Designing a Minibinder for a NifU-Family Protein

The target is a NifU-family protein of the SUF system, which assembles iron-sulfur clusters.

Target sequence: MDMYQENILDHYKHPRNKGKIEGADFQHREPNPLCGDVVEIYVKMADGKVVDLKWEGSGCAISQASASILYENLLGKTEDELNVLNVEKVLELLQTEVNPARMKCATLGLVALQKALQGQK

The starting binder, 92 residues long: GDEGNDTPDERLTTAVRFEIFLESTPIADPREKARRALSLFSDEDADRFVRVVERAARRGDLRSLAFTSPLDQADAIELARNLRIELARRRQ

Predicted structure:
């Protein structure tokens, strides 16, 4: 197993920023209906920047590790900086190919973030 | 071998490592996929994965090893079968 797959394993076994935020400014639970994976993100904003971010989830290694990897460096980002995050950035952060059949798993954390920013529904 | 000596954590960790491989490897041919796995994992890790999957398949219990969908379960079984073949060829 290469160094990037070991990083994915580490984030799966030791997810960063797991938890909930009471009174989060943005919150969304995103299930993947194909496999039952889920990510729920909580974001607290102040002065147009992320001041706290937590998430909960369960599912396959790629879905949980990609959420952990994506989310761990979002503190201090503006909403505009969050809105430019895309699938290419997620794949860059994972630093490995993703089986096309598993792409929805790999992007679950991104979709949860995007929907949280669009609204609470 | 080491059958029966694997801890629950070792079995889970092995299963997850091969799940990550399956999720990150867009190779359709099952024998080519097994050969690629052997380029990335030790024979010992691959043998453990084969034992873990075969045991779980006999018990109907692959979900407990993080193979949560029927597609994931089918992929794990197929990989284990082809790894067993490739590992046997290496011992010859």
């Amino acid at each position: 197993m290469d160094m990037y797959q070991e990083n994915i394993l580490d984030h799966y076994k030791h997810p960063r920023n797991k938890g909930k935020i009471e009174g989060a400014d943005f919150q969304h639970r995103e299930p993947n209906p194909l496999c039952g994976d889920v990510v729920e993100i909580y974001v607290k904003m102040a002065d147009g920047k992320v001041v706290d971010l937590k998430w909960e989830g369960s599912g396959c290694a790629i879905s949980q590790a990609s959420a952990s990897i994506l989310y761990e460096n979002l503190l201090g980002k503006t909403e505009d900086e969050l809105n430019v995050l895309n699938v290419e950035k997620v794949l860059e952060l994972l630093q490995t190919e993703v089986n096309p059949a598993r792409m929805k798993c790999a992007t679950l954390g991104l979709v949860a973030l995007q929907k949280a920013l669009q609204g609470q529904k | 071998g080491d059958e029966g000596n694997d801890t629950p954590d070792e079995r889970l960790t092995t299963a997850v490592r091969f799940e990550i491989f399956l999720e990150s490897t867009p190779i359709a041919d099952p024998r080519e996929k097994a050969r690629r796995a052997l380029s990335l994992f030790s024979d010992e890790d691959a043998d453990r994965f084969v034992r873990v999957v075969e045991r779980a398949a006999r018990r109907g219990d692959l979900r407990s090893l993080a193979f949560t969908s029927p597609l994931d379960q089918a992929d794990a079984i197929e990989l284990a079968r082809n790894l067993r073949i490739e590992l046997a060829r290496r011992r010859q």

The site includes a target helix bearing Q5, E6, I8, L9, Y12 and K13, a stretch from G59 to I62, another from T96 to C105, and nearby M1, C35 and D37. The binder meets it mainly with its first helix. All structures and effects on binding here are a prediction model's presumably reasonable guesses, not measurements. Each candidate is made from the best design so far and compared with it.

Problem 1. Binder P8 has no steady target contact. Binder E23 rests against target C60, I62 and R102, forms a salt bridge with R102, and hydrogen bonds to the backbones of I62 and N99. What does P8A+E23F do?

Solution. It is predicted to bind worse and is dropped. The model cannot place it reliably. Losing glutamate's polar bonds is a plausible cause, though the proline edit may contribute.

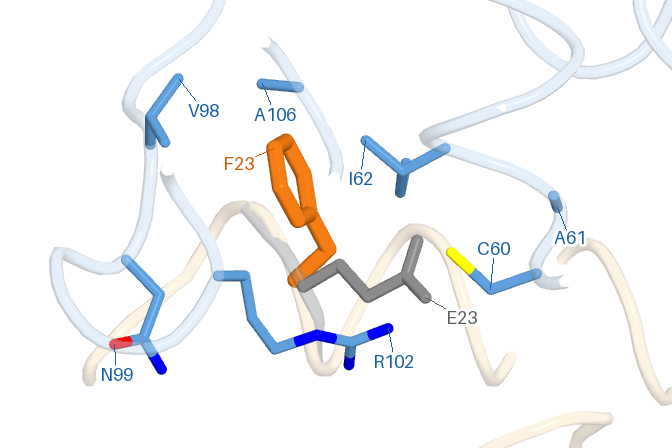
E23F is shown near target C60, I62, N99 and R102, with the old side chain gray, the new one orange and target residues blue. The close-ups each come from a single predicted structure, whose polar contacts are dashed; the text follows the consensus of the predictions, so the two can differ.

Problem 2. Binder L22 grazes target N99 and R102, and binder T25 just reaches N99. How does L22S+T25K fare?

Solution. Predicted binding is far worse, with no dependable placement, so the starting design stays. Such light contacts explain little; the edits may disturb the end of the first helix.

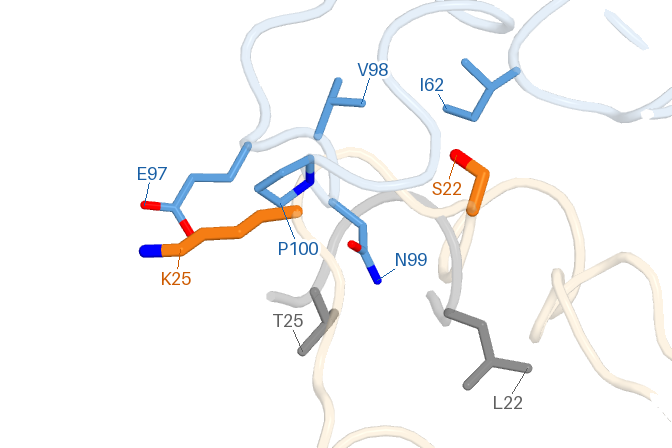
L22S+T25K is overlaid on the earlier pose, near target I62, E97 and N99.

Problem 3. A66, in a binder loop, lightly brushes target Y12. What follows from A66T?

Solution. This candidate is predicted to bind far worse and is set aside. Its position on the target is uncertain. Perhaps a branched threonine needs more room than this loop site offers.

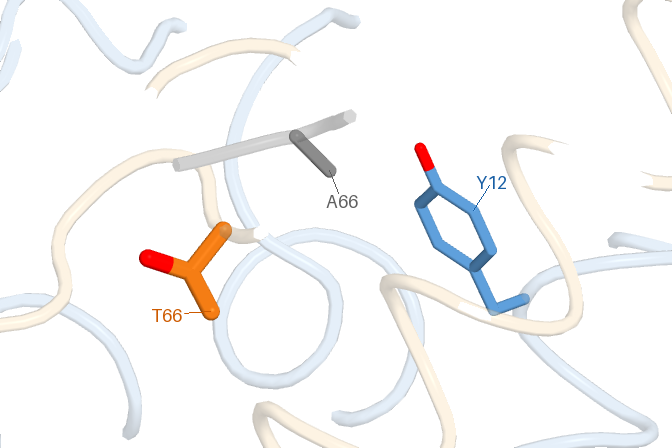
A66T appears beside target Y12.

Problem 4. Binder R17 forms a salt bridge with target E6 and lies against M1 and L9. Binder I20 nestles among target Q5, I8, L9 and A61. What happens with R17A+I20L?

Solution. Far worse binding is predicted, and neither edit is kept. No convincing complex emerges. Alanine cannot pair with a charge, and leucine branches differently from isoleucine, so either edit could be responsible.

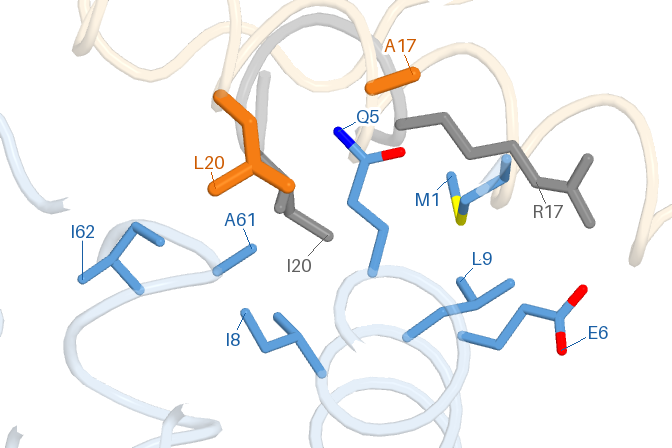
R17A+I20L is shown with target Q5, E6, I8 and L9.

Problem 5. L40, in the binder's second helix, shares a backbone hydrogen bond with target M1. D75, in its fifth helix, forms a salt bridge with target R102. What does L40I+D75I change?

Solution. It is predicted to bind about the same and is not adopted. Binder I40 has no steady contact, I75 only skims target R102, and binder I20 loses touch with target A61. Both original bonds therefore seem dispensable, unless the edits offset each other.

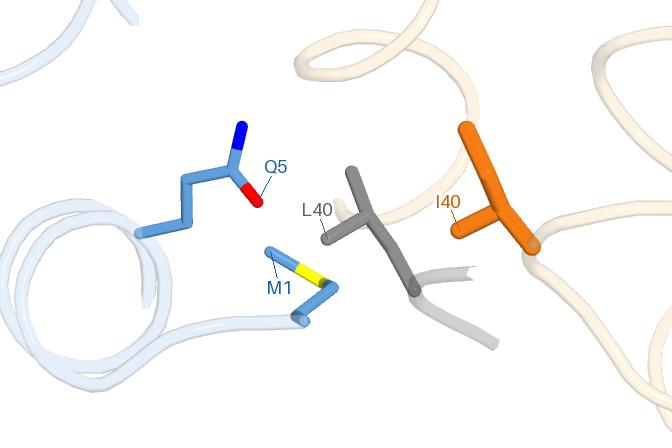
L40I is drawn with target M1 and Q5.

Problem 6. Binder S24 hydrogen bonds to target Q5, while binder L40 has its backbone bond to target M1. How does S24T+L40F compare?

Solution. Predicted binding is essentially unchanged, so the starting design remains. Binder T24 keeps the bond to target Q5 and touches T96, while binder F40 has no steady partner. The binder shifts: its T25 gains a hydrogen bond to target Q5, its E23 loses target C60 and the bond to I62, and its S69 leaves target C35. Gains and losses may cancel.

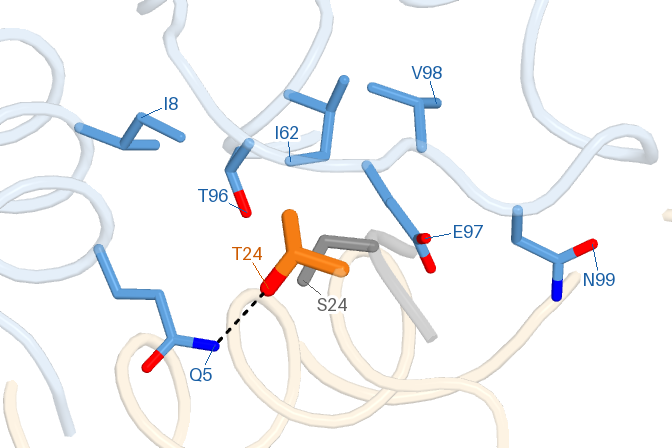
S24T is shown near target Q5, I8 and T96.

Problem 7. Binder R17 pairs with target E6 and leans on M1 and L9, and binder S24 bonds to target Q5. What comes of R17V+S24H?

Solution. The pair is predicted to bind far worse and is discarded. The model finds no trustworthy arrangement. Valine gives up the salt bridge and histidine may crowd serine's small space, but their effects cannot be separated.

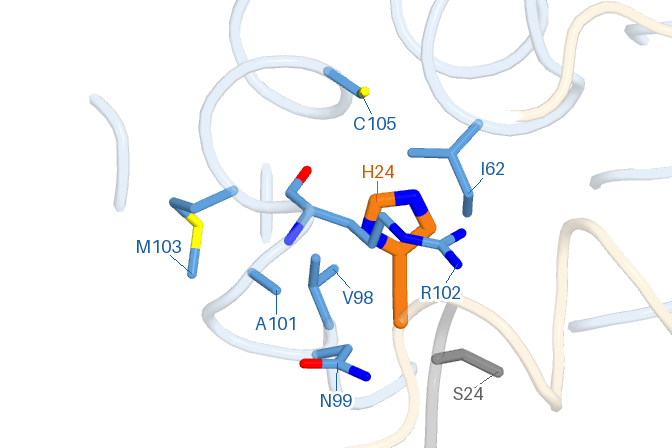
S24H is overlaid on the earlier pose, with target I62, N99 and R102.

Problem 8. F21, in the binder's first helix, makes no lasting contact with the target. What is the effect of F21I?

Solution. Binding is predicted to be far worse, so F21 stays. The candidate has no reliable placement, and target contacts do not explain why. The aromatic ring may support the binder's own fold.

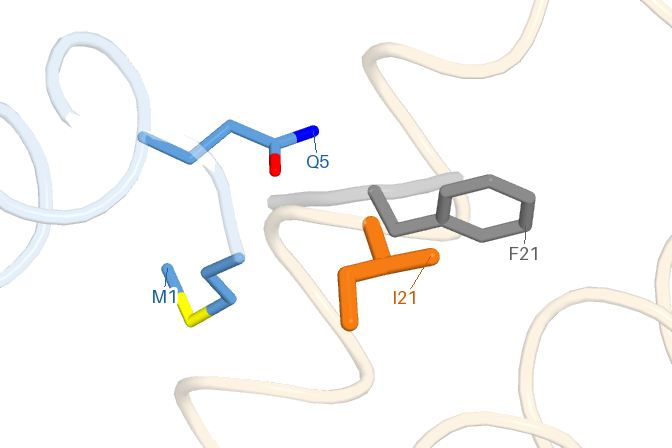
F21I appears with target M1 and Q5.

Problem 9. D9, early in the binder's first helix, forms a salt bridge with target K13. How does D9Q do?

Solution. It is predicted to bind far worse and is not kept. Its new contacts are uncertain. Glutamine is polar but neutral, which suggests that the negative charge helps anchor this end of the helix.

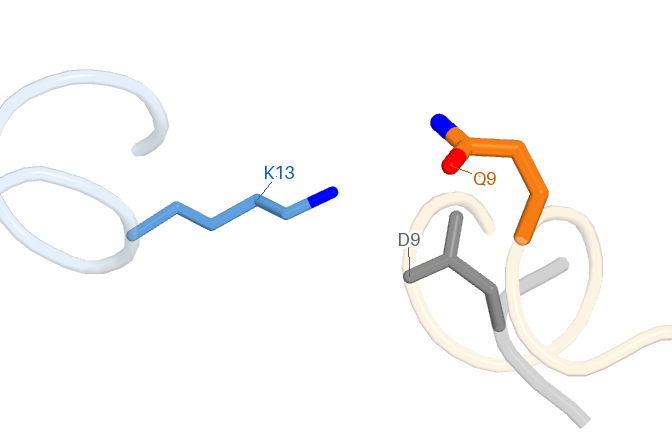
D9Q is overlaid on the earlier pose beside target K13.

Problem 10. Binder R17 reaches across target M1 and L9 and pairs with E6. What does R17S do alone?

Solution. The prediction is far worse binding, without a well-defined complex, and R17 is retained. Serine, like the alanine and valine tried earlier, lacks arginine's length and charge, so one or both features probably matter.

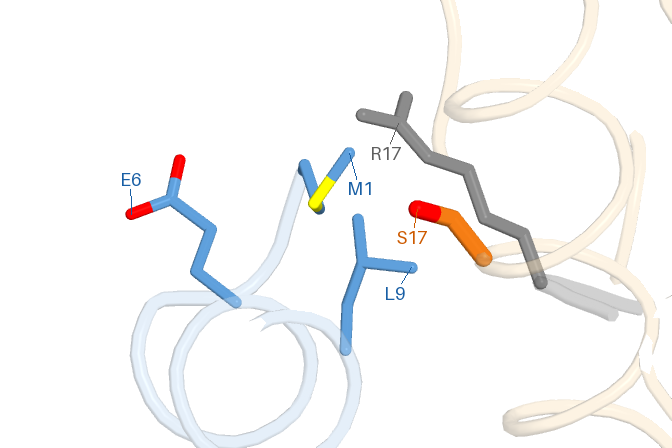
R17S is shown with target M1, E6 and L9.

Problem 11. Binder T13 hydrogen bonds to target K13, and binder E19 sits against target C60. What results from T13I+E19K?

Solution. This candidate is predicted to bind far worse and is dropped. It cannot be positioned with confidence. The cause could be the lost hydroxyl at 13, the reversed charge at 19, or both.

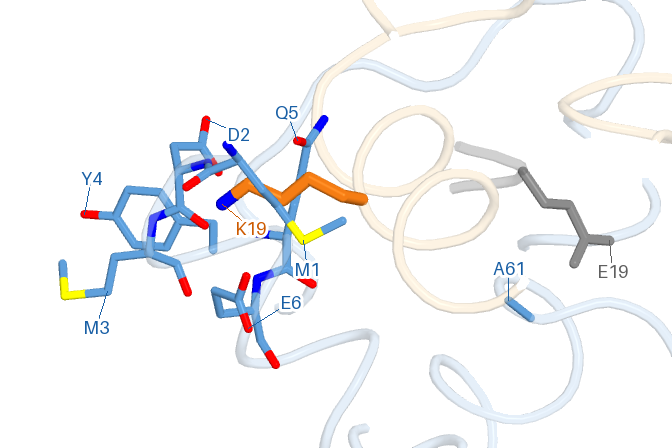
E19K is overlaid on the earlier pose, with target M1, Q5, E6 and A61.

Problem 12. Binder E19 touches target C60. How does E19F fare?

Solution. Far worse binding is predicted, and the edit is left behind. No clear bound arrangement appears. A bulky ring with no polar tip may fit poorly beside the target backbone here.

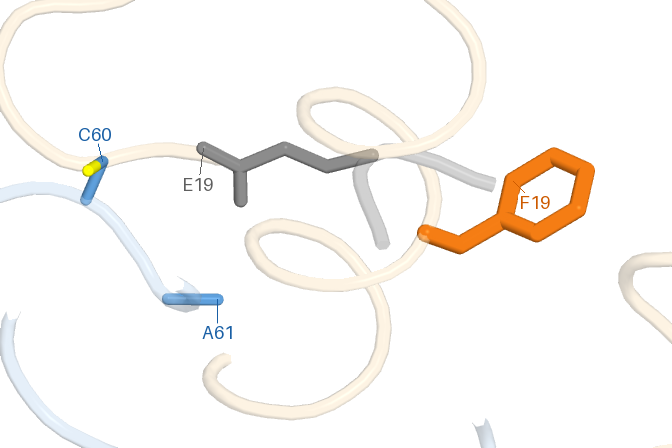
E19F is drawn beside target C60 and A61.

Problem 13. Binder E19 again starts against target C60. How does E19Q fare?

Solution. It is predicted to bind better and becomes the best design so far. Binder Q19 contacts target C60 and A61 and hydrogen bonds to the A61 backbone. Glutamine keeps glutamate's size while shedding its charge and adding a hydrogen bond donor, which probably suits this spot. Neither phenylalanine nor lysine offers that combination.

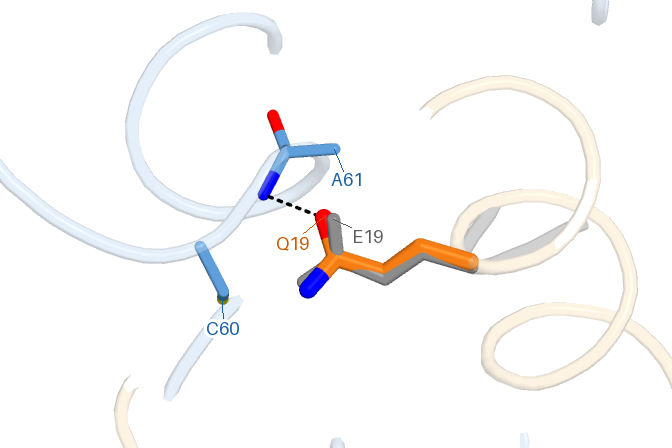
E19Q is drawn beside target C60 and A61.

Problem 14. With Q19 in place, binder E23 lies against target I62 and R102 and hydrogen bonds to the backbones of I62 and N99. Binder P26 grazes target E97, N99 and P100. What does E23K+P26K do?

Solution. The pair is predicted to bind far better, and both edits join E19Q in the best design so far. Binder K23 lies along target C60, I62, R102 and C105 and keeps the backbone bond to N99, while binder K26 only brushes target N99 and P100. Elsewhere, binder L12, T13 and V16 gain contact with target Y12, L9 and A61, respectively. Binder Q19 keeps its hydrogen bond but no longer presses against target C60 and A61, and binder I20 loses target M1. Lysine's flexible carbon chain may seat the helix well enough to outweigh the nearby positive charge of target R102, although neither edit is tested alone.

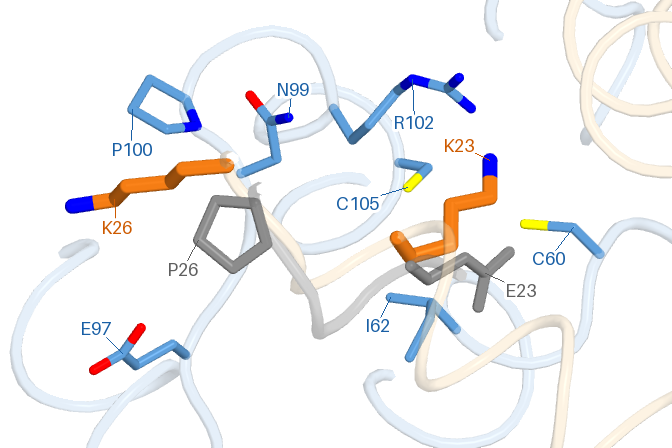
E23K+P26K is shown with target C60, I62, N99, R102 and C105.

Problem 15. Binder V16 fits against target L9, Y12 and A61. T68, in a binder loop, touches target G59 and hydrogen bonds to D37 and the C60 backbone. What follows from V16M+T68V?

Solution. Predicted binding is far worse, and neither edit is carried forward. The model settles on no firm placement. Valine has threonine's shape without its hydroxyl, and methionine may be too long for position 16; either could account for the loss.

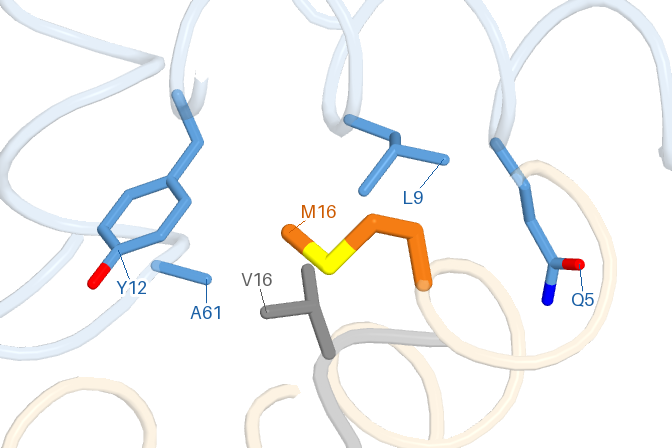
V16M is overlaid on the earlier pose, near target L9, Y12 and A61.

Problem 16. Binder K23 contacts target C60, I62, R102 and C105, with a backbone bond to N99. What is the effect of K23R?

Solution. It is predicted to bind far worse, so K23 stays. Binder R23 keeps the same partners, and binder K26 even gains a salt bridge with target E97, so the contacts do not explain the result. Possibly arginine's broader charged group is harder to accommodate beside target R102.

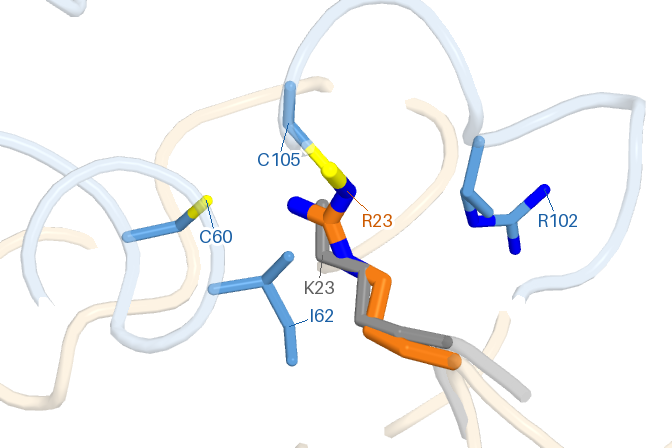
K23R appears among target C60, I62, R102 and C105.

Problem 17. R63, in the binder's fourth helix, makes only glancing contact with target C35. What happens with R63M?

Solution. Far worse binding is predicted, with no dependable placement, and the edit is dropped. That faint contact offers little explanation. Arginine may instead help hold the following binder loop in shape.

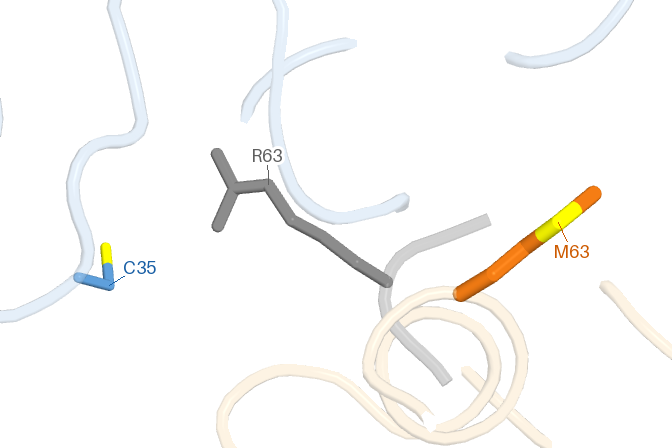
R63M is overlaid on the earlier pose near target C35.

The best design overall is E19Q+E23K+P26K. It is predicted to bind far better than the starting design, and its interface is modelled with confidence.

Final sequence: GDEGNDTPDERLTTAVRFQIFLKSTKIADPREKARRALSLFSDEDADRFVRVVERAARRGDLRSLAFTSPLDQADAIELARNLRIELARRRQ

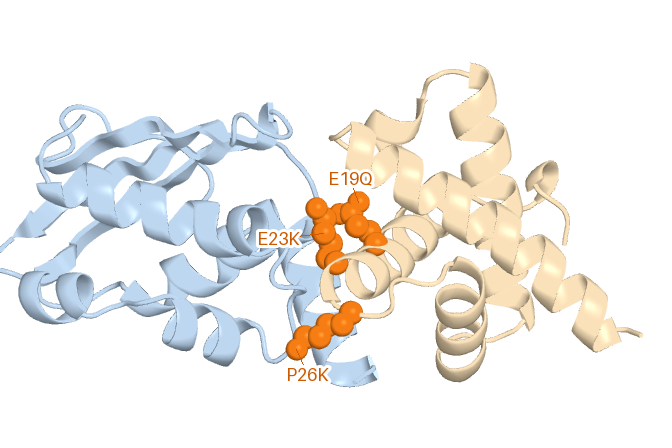
The whole final complex shows the target in pale blue and the binder in pale orange, with the side chains of E19Q+E23K+P26K as orange spheres.

The predictions favor a binder whose first helix has a nonpolar middle, with L12, V16 and I20 covering the target patch around I8, L9, Y12 and A61. Polar partners flank it: an acid at binder 9 and a hydroxyl at 13 for target K13, and a long, positive side chain at binder 17 for target E6. They also favor a neutral amide at binder 19 for the target A61 backbone, and lysine at binder 23, introduced together with lysine at 26, to lie along target C60, I62, R102 and C105.

Beyond that helix, the favored design keeps a small side chain at binder 66 beside target Y12, a hydroxyl at binder 68 for target D37 and C60, and acids at binder 72 and 75 for target R102. Binder positions 40 and 75 appear tolerant in the starting design, as does threonine at 24. The predictions argue against neutralizing binder D9, shortening R17, enlarging A66, or placing phenylalanine at 19 or arginine at 23. They also favor keeping binder F21 and R63, even though these residues make little or no contact with the target.